How does a binder grip a surface made mostly of loops, where greasy side chains lie among charged groups and exposed backbone? It has to cover the nonpolar patches without stranding polar atoms away from water. That is the problem posed by this site on a DUF402 domain-containing protein from Actinomycetes.

Target sequence: MPNPELACTPDWRRTGNSYFPVAAMVDGQWWVLRINCFPDHALWTLFVNGEPRFDIDDTPPSWGKPSDPSAPLLDQQAAWEALGPVRDLVAYGSEVGDPCDNPFCCG

Starting design: DDEAERLYRRFTARVERLVRFLNRLDPDDSGLRAEFRRLSPNEVRVRVIDVATGEVLAEFTVPIRNDNVDMKEVRLRILMAYDLR

A model of the two together, with the target as the first chain:
């Protein structure tokens, strides 16, 4: 089944990090969205426990509004746990060993 | 300065591209628009406006220097304004 995450209803919380602004705990795994340099790259990449799942521009209705600024902020410990696996993956493509080095968009 | 002008045009085009994308997501809504005021050769004020109400949903100033434009923070602020509506 392709991308079963699209049918889930994550409870997105704010992380306080501008590169990975939202995360959700889903069935014991941290889901994290990285914001990318749209339109040069897809707007978002979903990571689950640090593993890249897919790129997406238009998030599905089931995800609600991930960027809603009124969503709760994760406490410091939860944000640290959620972002730990992805903290070195800021640049688009870093997850496959090919980080974009364009200073205007990704550097 | 040709470089500063090139950076400014690239910056505004990318912001408008994102706004156009977001507006397509709800075609029955009047959507958002972005306004730009160039404060100096290297600084731009951005306002994100609800077209239907005229309300300024976000307002921020961005440096646009020869070696860097921080588009990640700009994108996040625009997405937050969109989701807040």
């Amino acid at each position: 089944m392709p991308n079963p995450e699209l049918a889930c209803t994550p409870d997105w919380r704010r992380t306080g990090n501008s590169y990975f602004p939202v995360a959700a705990m889903v069935d014991g795994q941290w889901w994290v969205l990285r914001i990318n340099c749209f339109p040069d790259h897809a707007l978002w990449t979903l990571f689950v426990n640090g593993e890249p799942r897919f790129d997406i521009d238009d998030t599905p209705p089931s995800w609600g509004k991930p960027s809603d600024p009124s969503a709760p902020l994760l406490d410091q410990q939860a944000a640290w746990e959620a972002l730990g696996p992805v903290r070195d993956l800021v640049a688009y493509g870093s997850e496959v060993g090919d980080p974009c080095d364009n200073p205007f968009c990704c550097g | 300065d040709d470089e500063a002008e090139r950076l400014y045009r690239r910056f505004t085009a990318r912001v408008e591209r994102l706004v156009r994308f977001l507006n397509r997501l709800d075609p029955d809504d009047s959507g958002l628009r972005a306004e730009f005021r160039r404060l100096s050769p290297n600084e731009v004020r951005v306002r994100v406006i609800d077209v239907a109400t005229g309300e300024v949903l976000a307002e921020f100033t961005v440096p646009i220097r020869n070696d860097n434009v921080d588009m990640k923070e700009v994108r996040l602020r625009i997405l937050m304004a969109y989701d807040l509506r």

The design is an 85-residue minibinder that faces the target with two helices. All structures and binding outcomes here come from computation, not measurement. Residues belong to the binder unless marked as the target's.

## Trial 1

Q: What comes of arginine in place of Asp29 and glutamine in place of Arg85, both in loops?

A: Predicted affinity rises sharply, and this becomes the working design. Asp29 has no steady contact, whereas Arg29 sits near the like-charged target Lys65. Position 85 loses its backbone hydrogen bond to that lysine. These contacts do not explain the gain, and neither substitution can be credited alone.

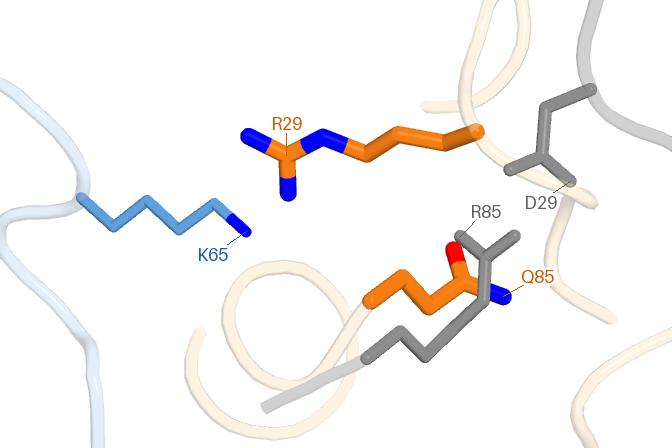
Arginine for Asp29 and glutamine for Arg85 near target Lys65, with old side chains gray, new ones orange and target residues blue. In every panel, a dashed line is a polar contact in that particular model; a bond that most other predictions lack is treated as absent in the text.

## Trial 2

Q: How does valine fare in place of Leu25, on helix 1?

A: The variant is predicted to bind far more weakly, so leucine stays. Both side chains rest against target Asp58, leaving the loss unexplained by contacts. Valine branches next to the backbone, which may suit the helix poorly.

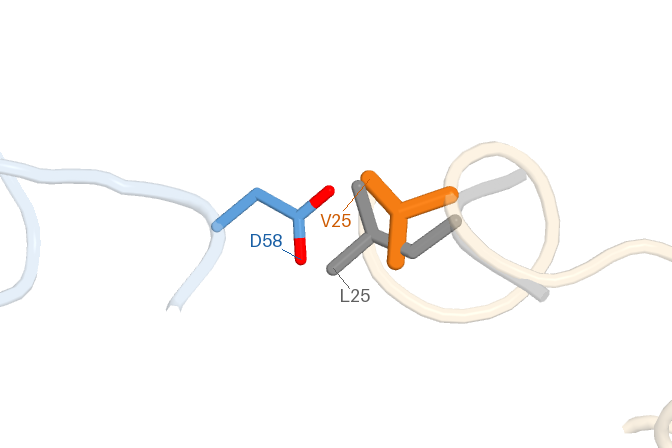
Valine for Leu25, beside target Asp58.

## Trial 3

Q: What about tryptophan in place of Phe21, on helix 1?

A: Predicted affinity is about the same, and Phe21 remains. The larger ring keeps target Phe38 and trades target Asp57 for Pro39. The binder shifts, with gains and losses elsewhere that may cancel.

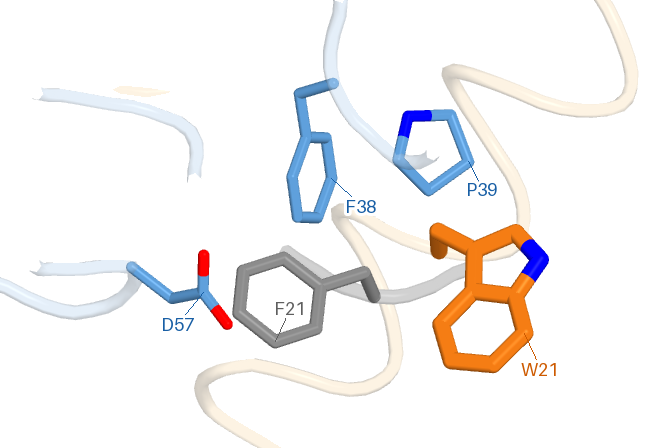
Tryptophan for Phe21, with target Phe38, Pro39 and Asp57.

## Trial 4

Q: What does leucine do in place of Lys72, on helix 2?

A: It underperforms in silico and is dropped. Lysine lies against target Tyr19, and leucine adds target Ser18 and Ile35. However, Arg75 and Leu76 lose their hold on that isoleucine, so the new packing may come at their expense.

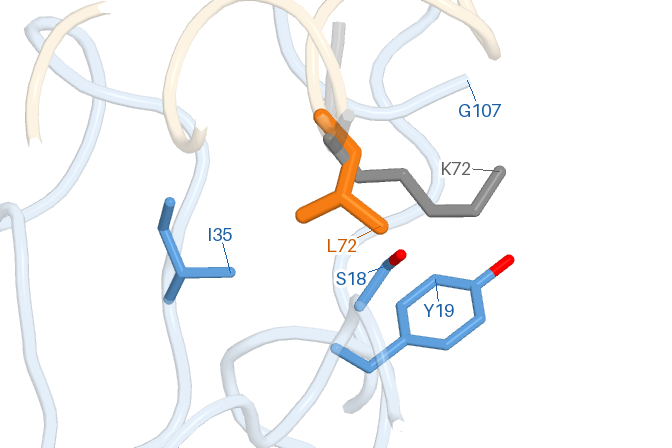
Leucine for Lys72, among target Ser18, Tyr19, Ile35 and Gly107.

## Trial 5

Q: And isoleucine in place of Leu79, on helix 2?

A: Predicted affinity falls steeply, and Leu79 stays. Leucine nestles among target Ile35, Leu43 and Trp44, while the variant cannot be placed reliably on the target. Since the two side chains are isomers, shape probably matters here beyond greasiness.

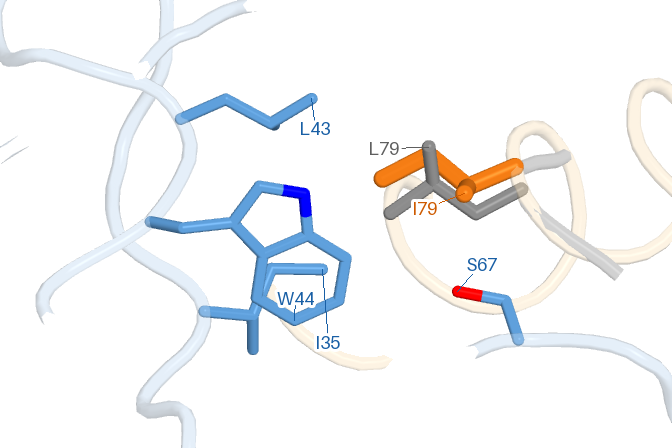
Isoleucine for Leu79, with target Ile35, Leu43, Trp44 and Ser67.

## Trial 6

Q: What follows from serine in place of Met80 and glutamine in place of Leu84, late in helix 2?

A: Predicted affinity is lower, and neither is kept. Both positions still meet target Pro69, and serine replaces packing against target Ser67 with a hydrogen bond to its backbone. Polar side chains may cover the proline ring less well, though the two effects cannot be separated.

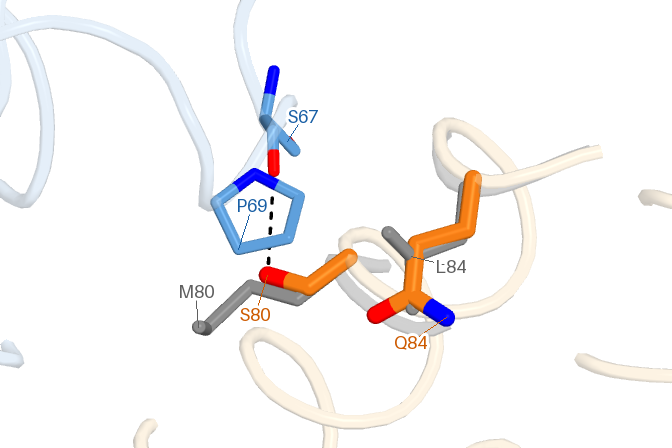
Serine for Met80 and glutamine for Leu84, by target Ser67 and Pro69.

## Trial 7

Q: What happens with histidine in place of Leu25 and phenylalanine in place of the loop residue Asp67?

A: The pair underperforms badly in silico and is set aside. Beforehand, Leu25 leans on target Asp58 and Asp67 only grazes target Pro103. Afterward there is no dependable binding arrangement, so contacts cannot apportion the loss.

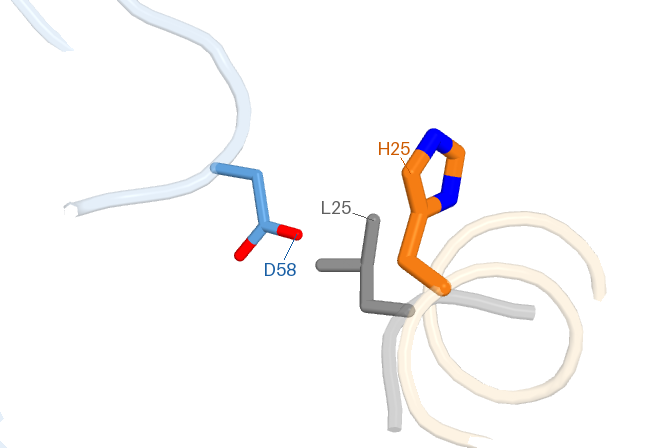
Histidine for Leu25, with target Asp58.

## Trial 8

Q: What is the effect of glutamate in place of Arg14, on helix 1?

A: The variant is predicted to bind more tightly and becomes the working design. Arg14's salt bridge to target Asp40 gives way to two neighboring negative charges, but Arg17 takes over the bridge. Glu14 also meets target Phe104, Phe21 reaches target Pro39, and Leu22 reaches target Phe38. This rearrangement plausibly outweighs the repulsion.

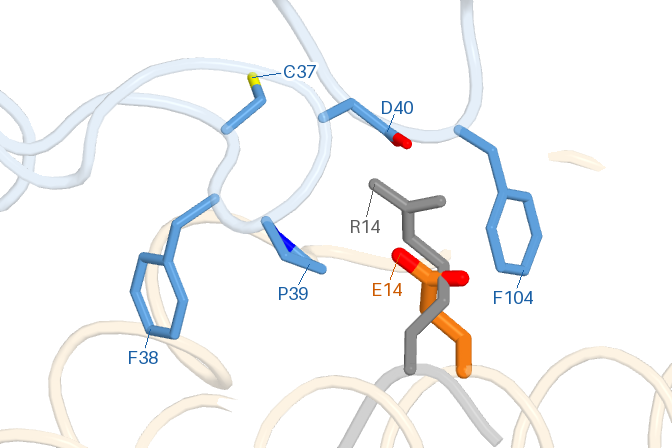
Glutamate for Arg14, with target Phe38, Pro39, Asp40 and Phe104.

## Trial 9

Q: How does tyrosine do in place of the loop residue Arg29?

A: Predicted affinity falls, so Arg29 remains. Tyrosine removes the like-charge pairing with target Lys65 but hardly reaches that residue, and Glu14 slips off target Phe104. The contacts offer no clear cause.

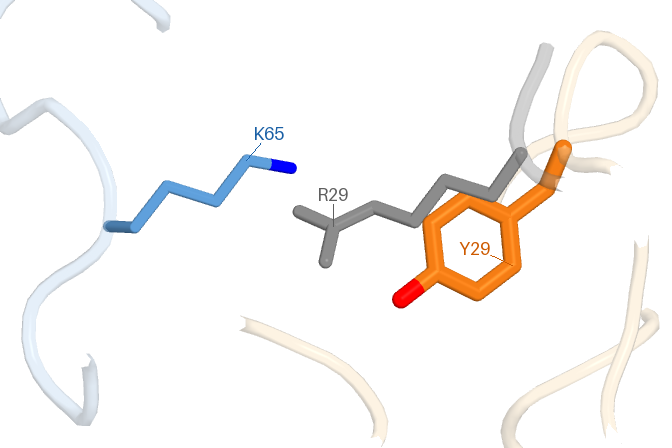
Tyrosine for Arg29, near target Lys65.

## Trial 10

Q: What about arginine in place of Leu84, at the end of helix 2?

A: Predicted affinity holds level, and Leu84 is retained. Either residue lies against target Pro69, suggesting that arginine's carbon chain can stand in for leucine.

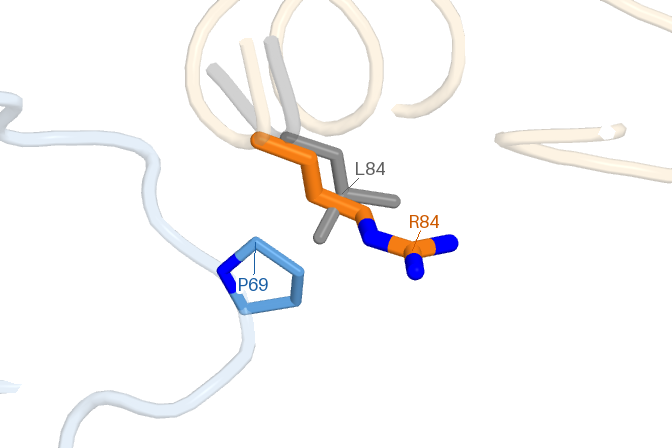
Arginine for Leu84, beside target Pro69.

## Trial 11

Q: What comes of glutamate in place of Leu18 and tyrosine in place of Met80, one on each helix?

A: This design is predicted to bind more weakly and is not kept. Leu18 presses against target Phe38, which glutamate merely brushes. Tyr80 keeps target Pro69 and adds target Ser67. Lost nonpolar cover on the phenylalanine is a possible cause, but either substitution could contribute.

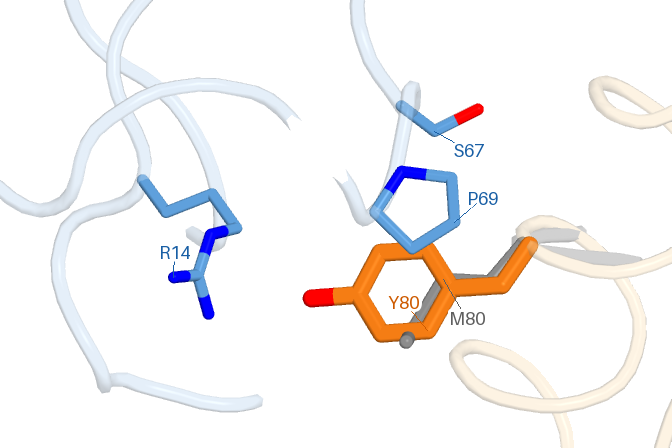
Tyrosine for Met80, with the target's Arg14, Ser67 and Pro69.

## Trial 12

Q: How does helix 2 take glutamine in place of Lys72 and tyrosine in place of Asp83?

A: Predicted affinity is lower, and both are discarded. Gln72 keeps target Tyr19 and hydrogen-bonds to the backbone of target Ile35. Tyr83 gains a hydrogen bond to target Trp44 but gives up aspartate's bonds to target Ser67. That may be a poor exchange, although neither substitution is isolated.

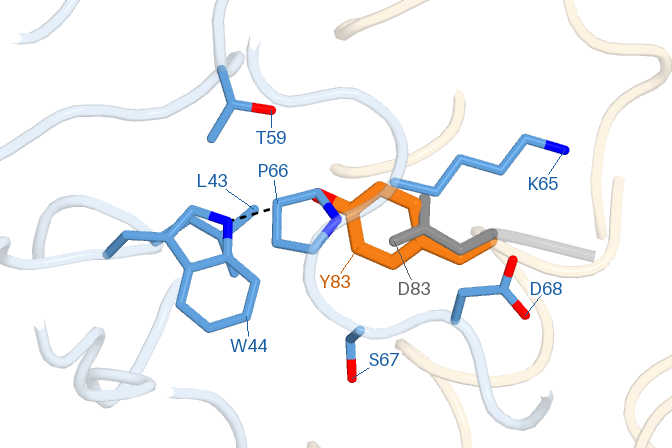
Tyrosine for Asp83, among target Trp44, Lys65, Pro66 and Ser67.

## Trial 13

Q: What if tyrosine in place of Asp83 is paired with isoleucine in place of Leu25?

A: Predicted affinity falls a long way, leaving the working design unchanged. The binder shifts, and position 25 moves from target Asp57 and Asp58 to target Phe38. Tyr83 lies against target Leu43 and hydrogen-bonds to target Ser67 only through its own backbone. Disturbing both helices at once may account for the size of the loss.

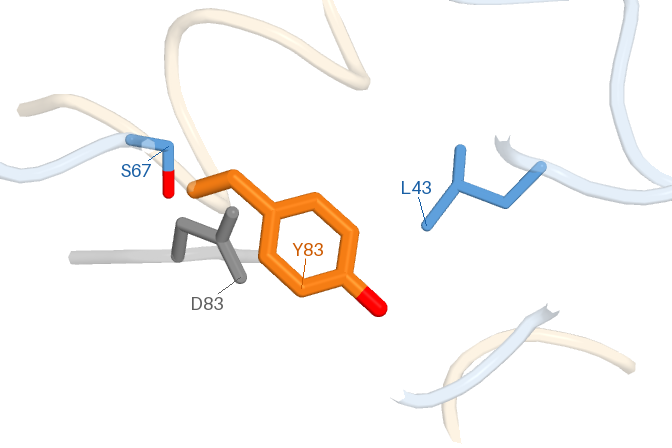
Tyrosine for Asp83 near target Leu43 and Ser67, with the old binder overlaid on the new pose.

## Trial 14

Q: And isoleucine in place of Leu25 with methionine in place of Phe11, both on helix 1?

A: The combination underperforms in silico and is dropped. Phe11 has no steady contact, and methionine only skims target Phe104. Ile25 keeps target Asp58 but loses target Asp57, while Arg17's salt bridge disappears. Isoleucine branches as valine does, hinting at a shared problem, though Met11 may play a part.

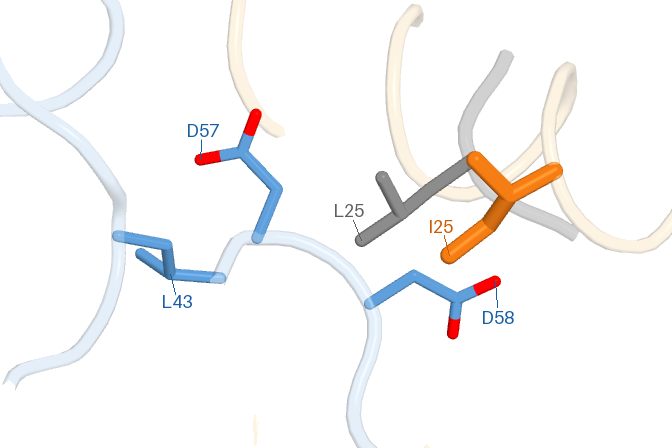
Isoleucine for Leu25, with target Leu43, Asp57 and Asp58.

## Trial 15

Q: What does alanine do in place of Leu76, midway along helix 2?

A: Predicted affinity is much lower, so Leu76 stays. Leucine fits against target Ser18 and Pro21, whereas alanine scarcely reaches target Ser18 and Ile35. A lone methyl group probably leaves that space unfilled.

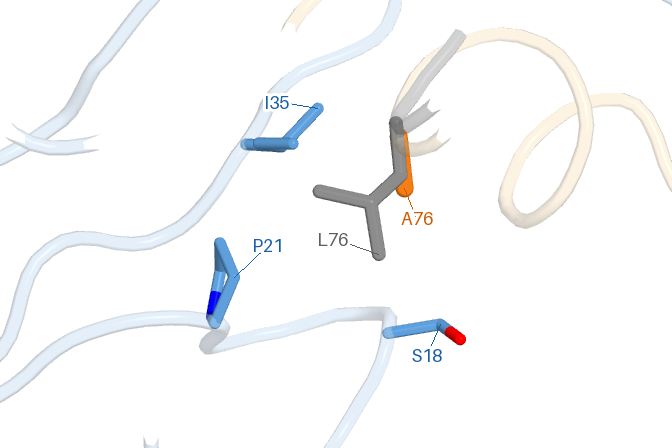
Alanine for Leu76, with target Ser18, Pro21 and Ile35.

## Trial 16

Q: How does threonine fare in place of Lys72?

A: It outperforms the working design in silico and is carried forward. Threonine keeps target Tyr19, adds target Ser18 and hydrogen-bonds to the backbone of target Gly107. Leucine also reaches that serine, without benefit, so a hydroxyl on a short side chain is the likelier advantage.

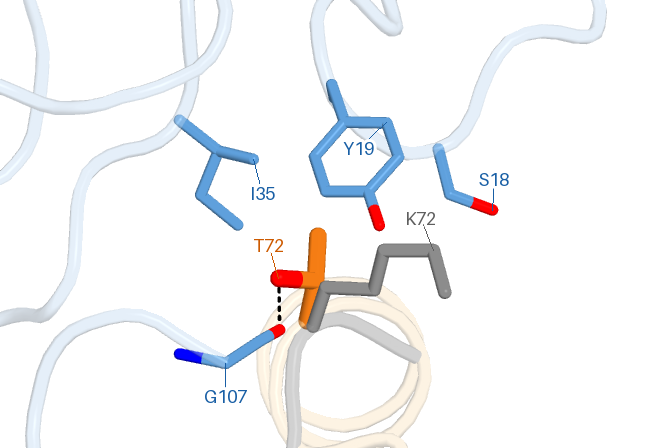
Threonine for Lys72, among target Ser18, Tyr19, Ile35 and Gly107.

## Trial 17

Q: What happens with glutamate in place of Leu18 on its own?

A: The variant is predicted to bind more weakly, and Leu18 remains. As in trial 11, glutamate makes only glancing contact with target Phe38, and Arg75 loses that ring too. This substitution alone is enough for a loss, probably because a carboxylate is a poor partner for an aromatic face.

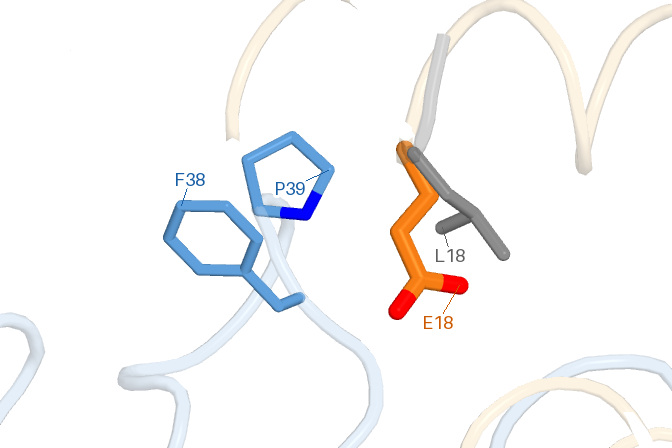
Glutamate for Leu18, beside target Phe38 and Pro39.

## Trial 18

Q: What follows from lysine in place of Arg10, on helix 1, and glutamate in place of Asp83?

A: Predicted affinity falls, and neither is adopted. Position 10 rests on target Phe104 either way. Glu83 gains a backbone hydrogen bond to target Lys65 but lacks aspartate's bonds to target Ser67 and its contact with target Asp68. The contacts point toward position 83, though the pair cannot settle it.

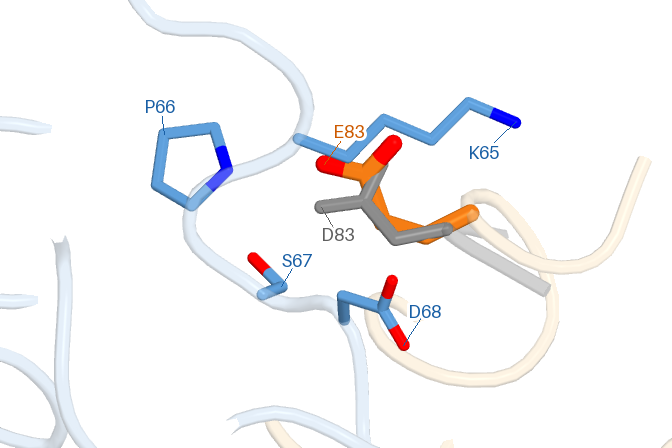
Glutamate for Asp83, along target Lys65, Pro66, Ser67 and Asp68.

## Trial 19

Q: What about lysine in place of Arg10 alone?

A: Predicted affinity is essentially unchanged, and Arg10 stays. Both side chains lie against target Phe104. The loss in trial 18 therefore probably comes from Glu83, whose extra carbon may misplace the carboxylate.

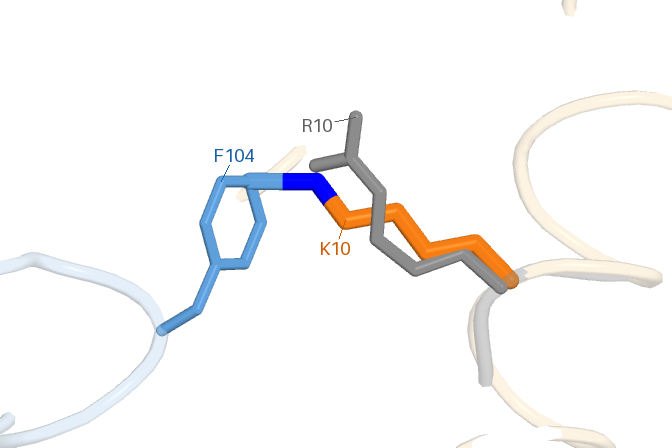
Lysine for Arg10, beside target Phe104.

## What the target wants

The best design is that of trial 16, which carries Glu14, Arg29, Thr72 and Gln85. It is predicted to bind far more tightly than the start, with a confidently modelled interface.

Final design: DDEAERLYRRFTAEVERLVRFLNRLDPDRSGLRAEFRRLSPNEVRVRVIDVATGEVLAEFTVPIRNDNVDMTEVRLRILMAYDLQ

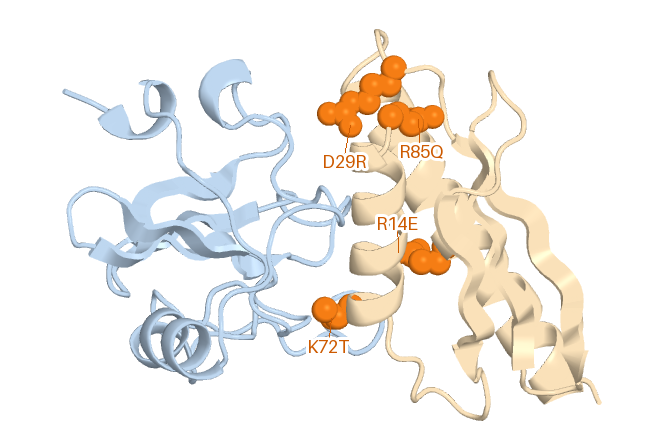
The final complex, with the target pale blue, the binder pale orange and side chains that differ from the start as orange spheres.

The predictions favor well-fitted leucines on both helices: Leu79 against target Ile35, Phe38, Leu43 and Trp44, Leu76 against target Ser18 and Pro21, and Leu25 beside target Asp57 and Asp58. Leu18, Phe21 and Leu22 give target Phe38 nonpolar cover.

Around this core, they favor short polar side chains that reach the target's backbone, Thr72 at target Gly107 and Asp83 at target Ser67. Glutamate is preferred to arginine at 14, with Arg17 bridging to target Asp40. Arg29 and Gln85 are favored as a pair, for unclear reasons. There is room for lysine at 10, tryptophan at 21 or arginine at 84.

The predictions argue against branching next to the backbone at 25 or 79, alanine at 76, a negative charge at 18, leucine at 72 and tyrosine at 29. On the less direct evidence of paired substitutions, they also discourage larger side chains at 83, and serine at 80 together with glutamine at 84.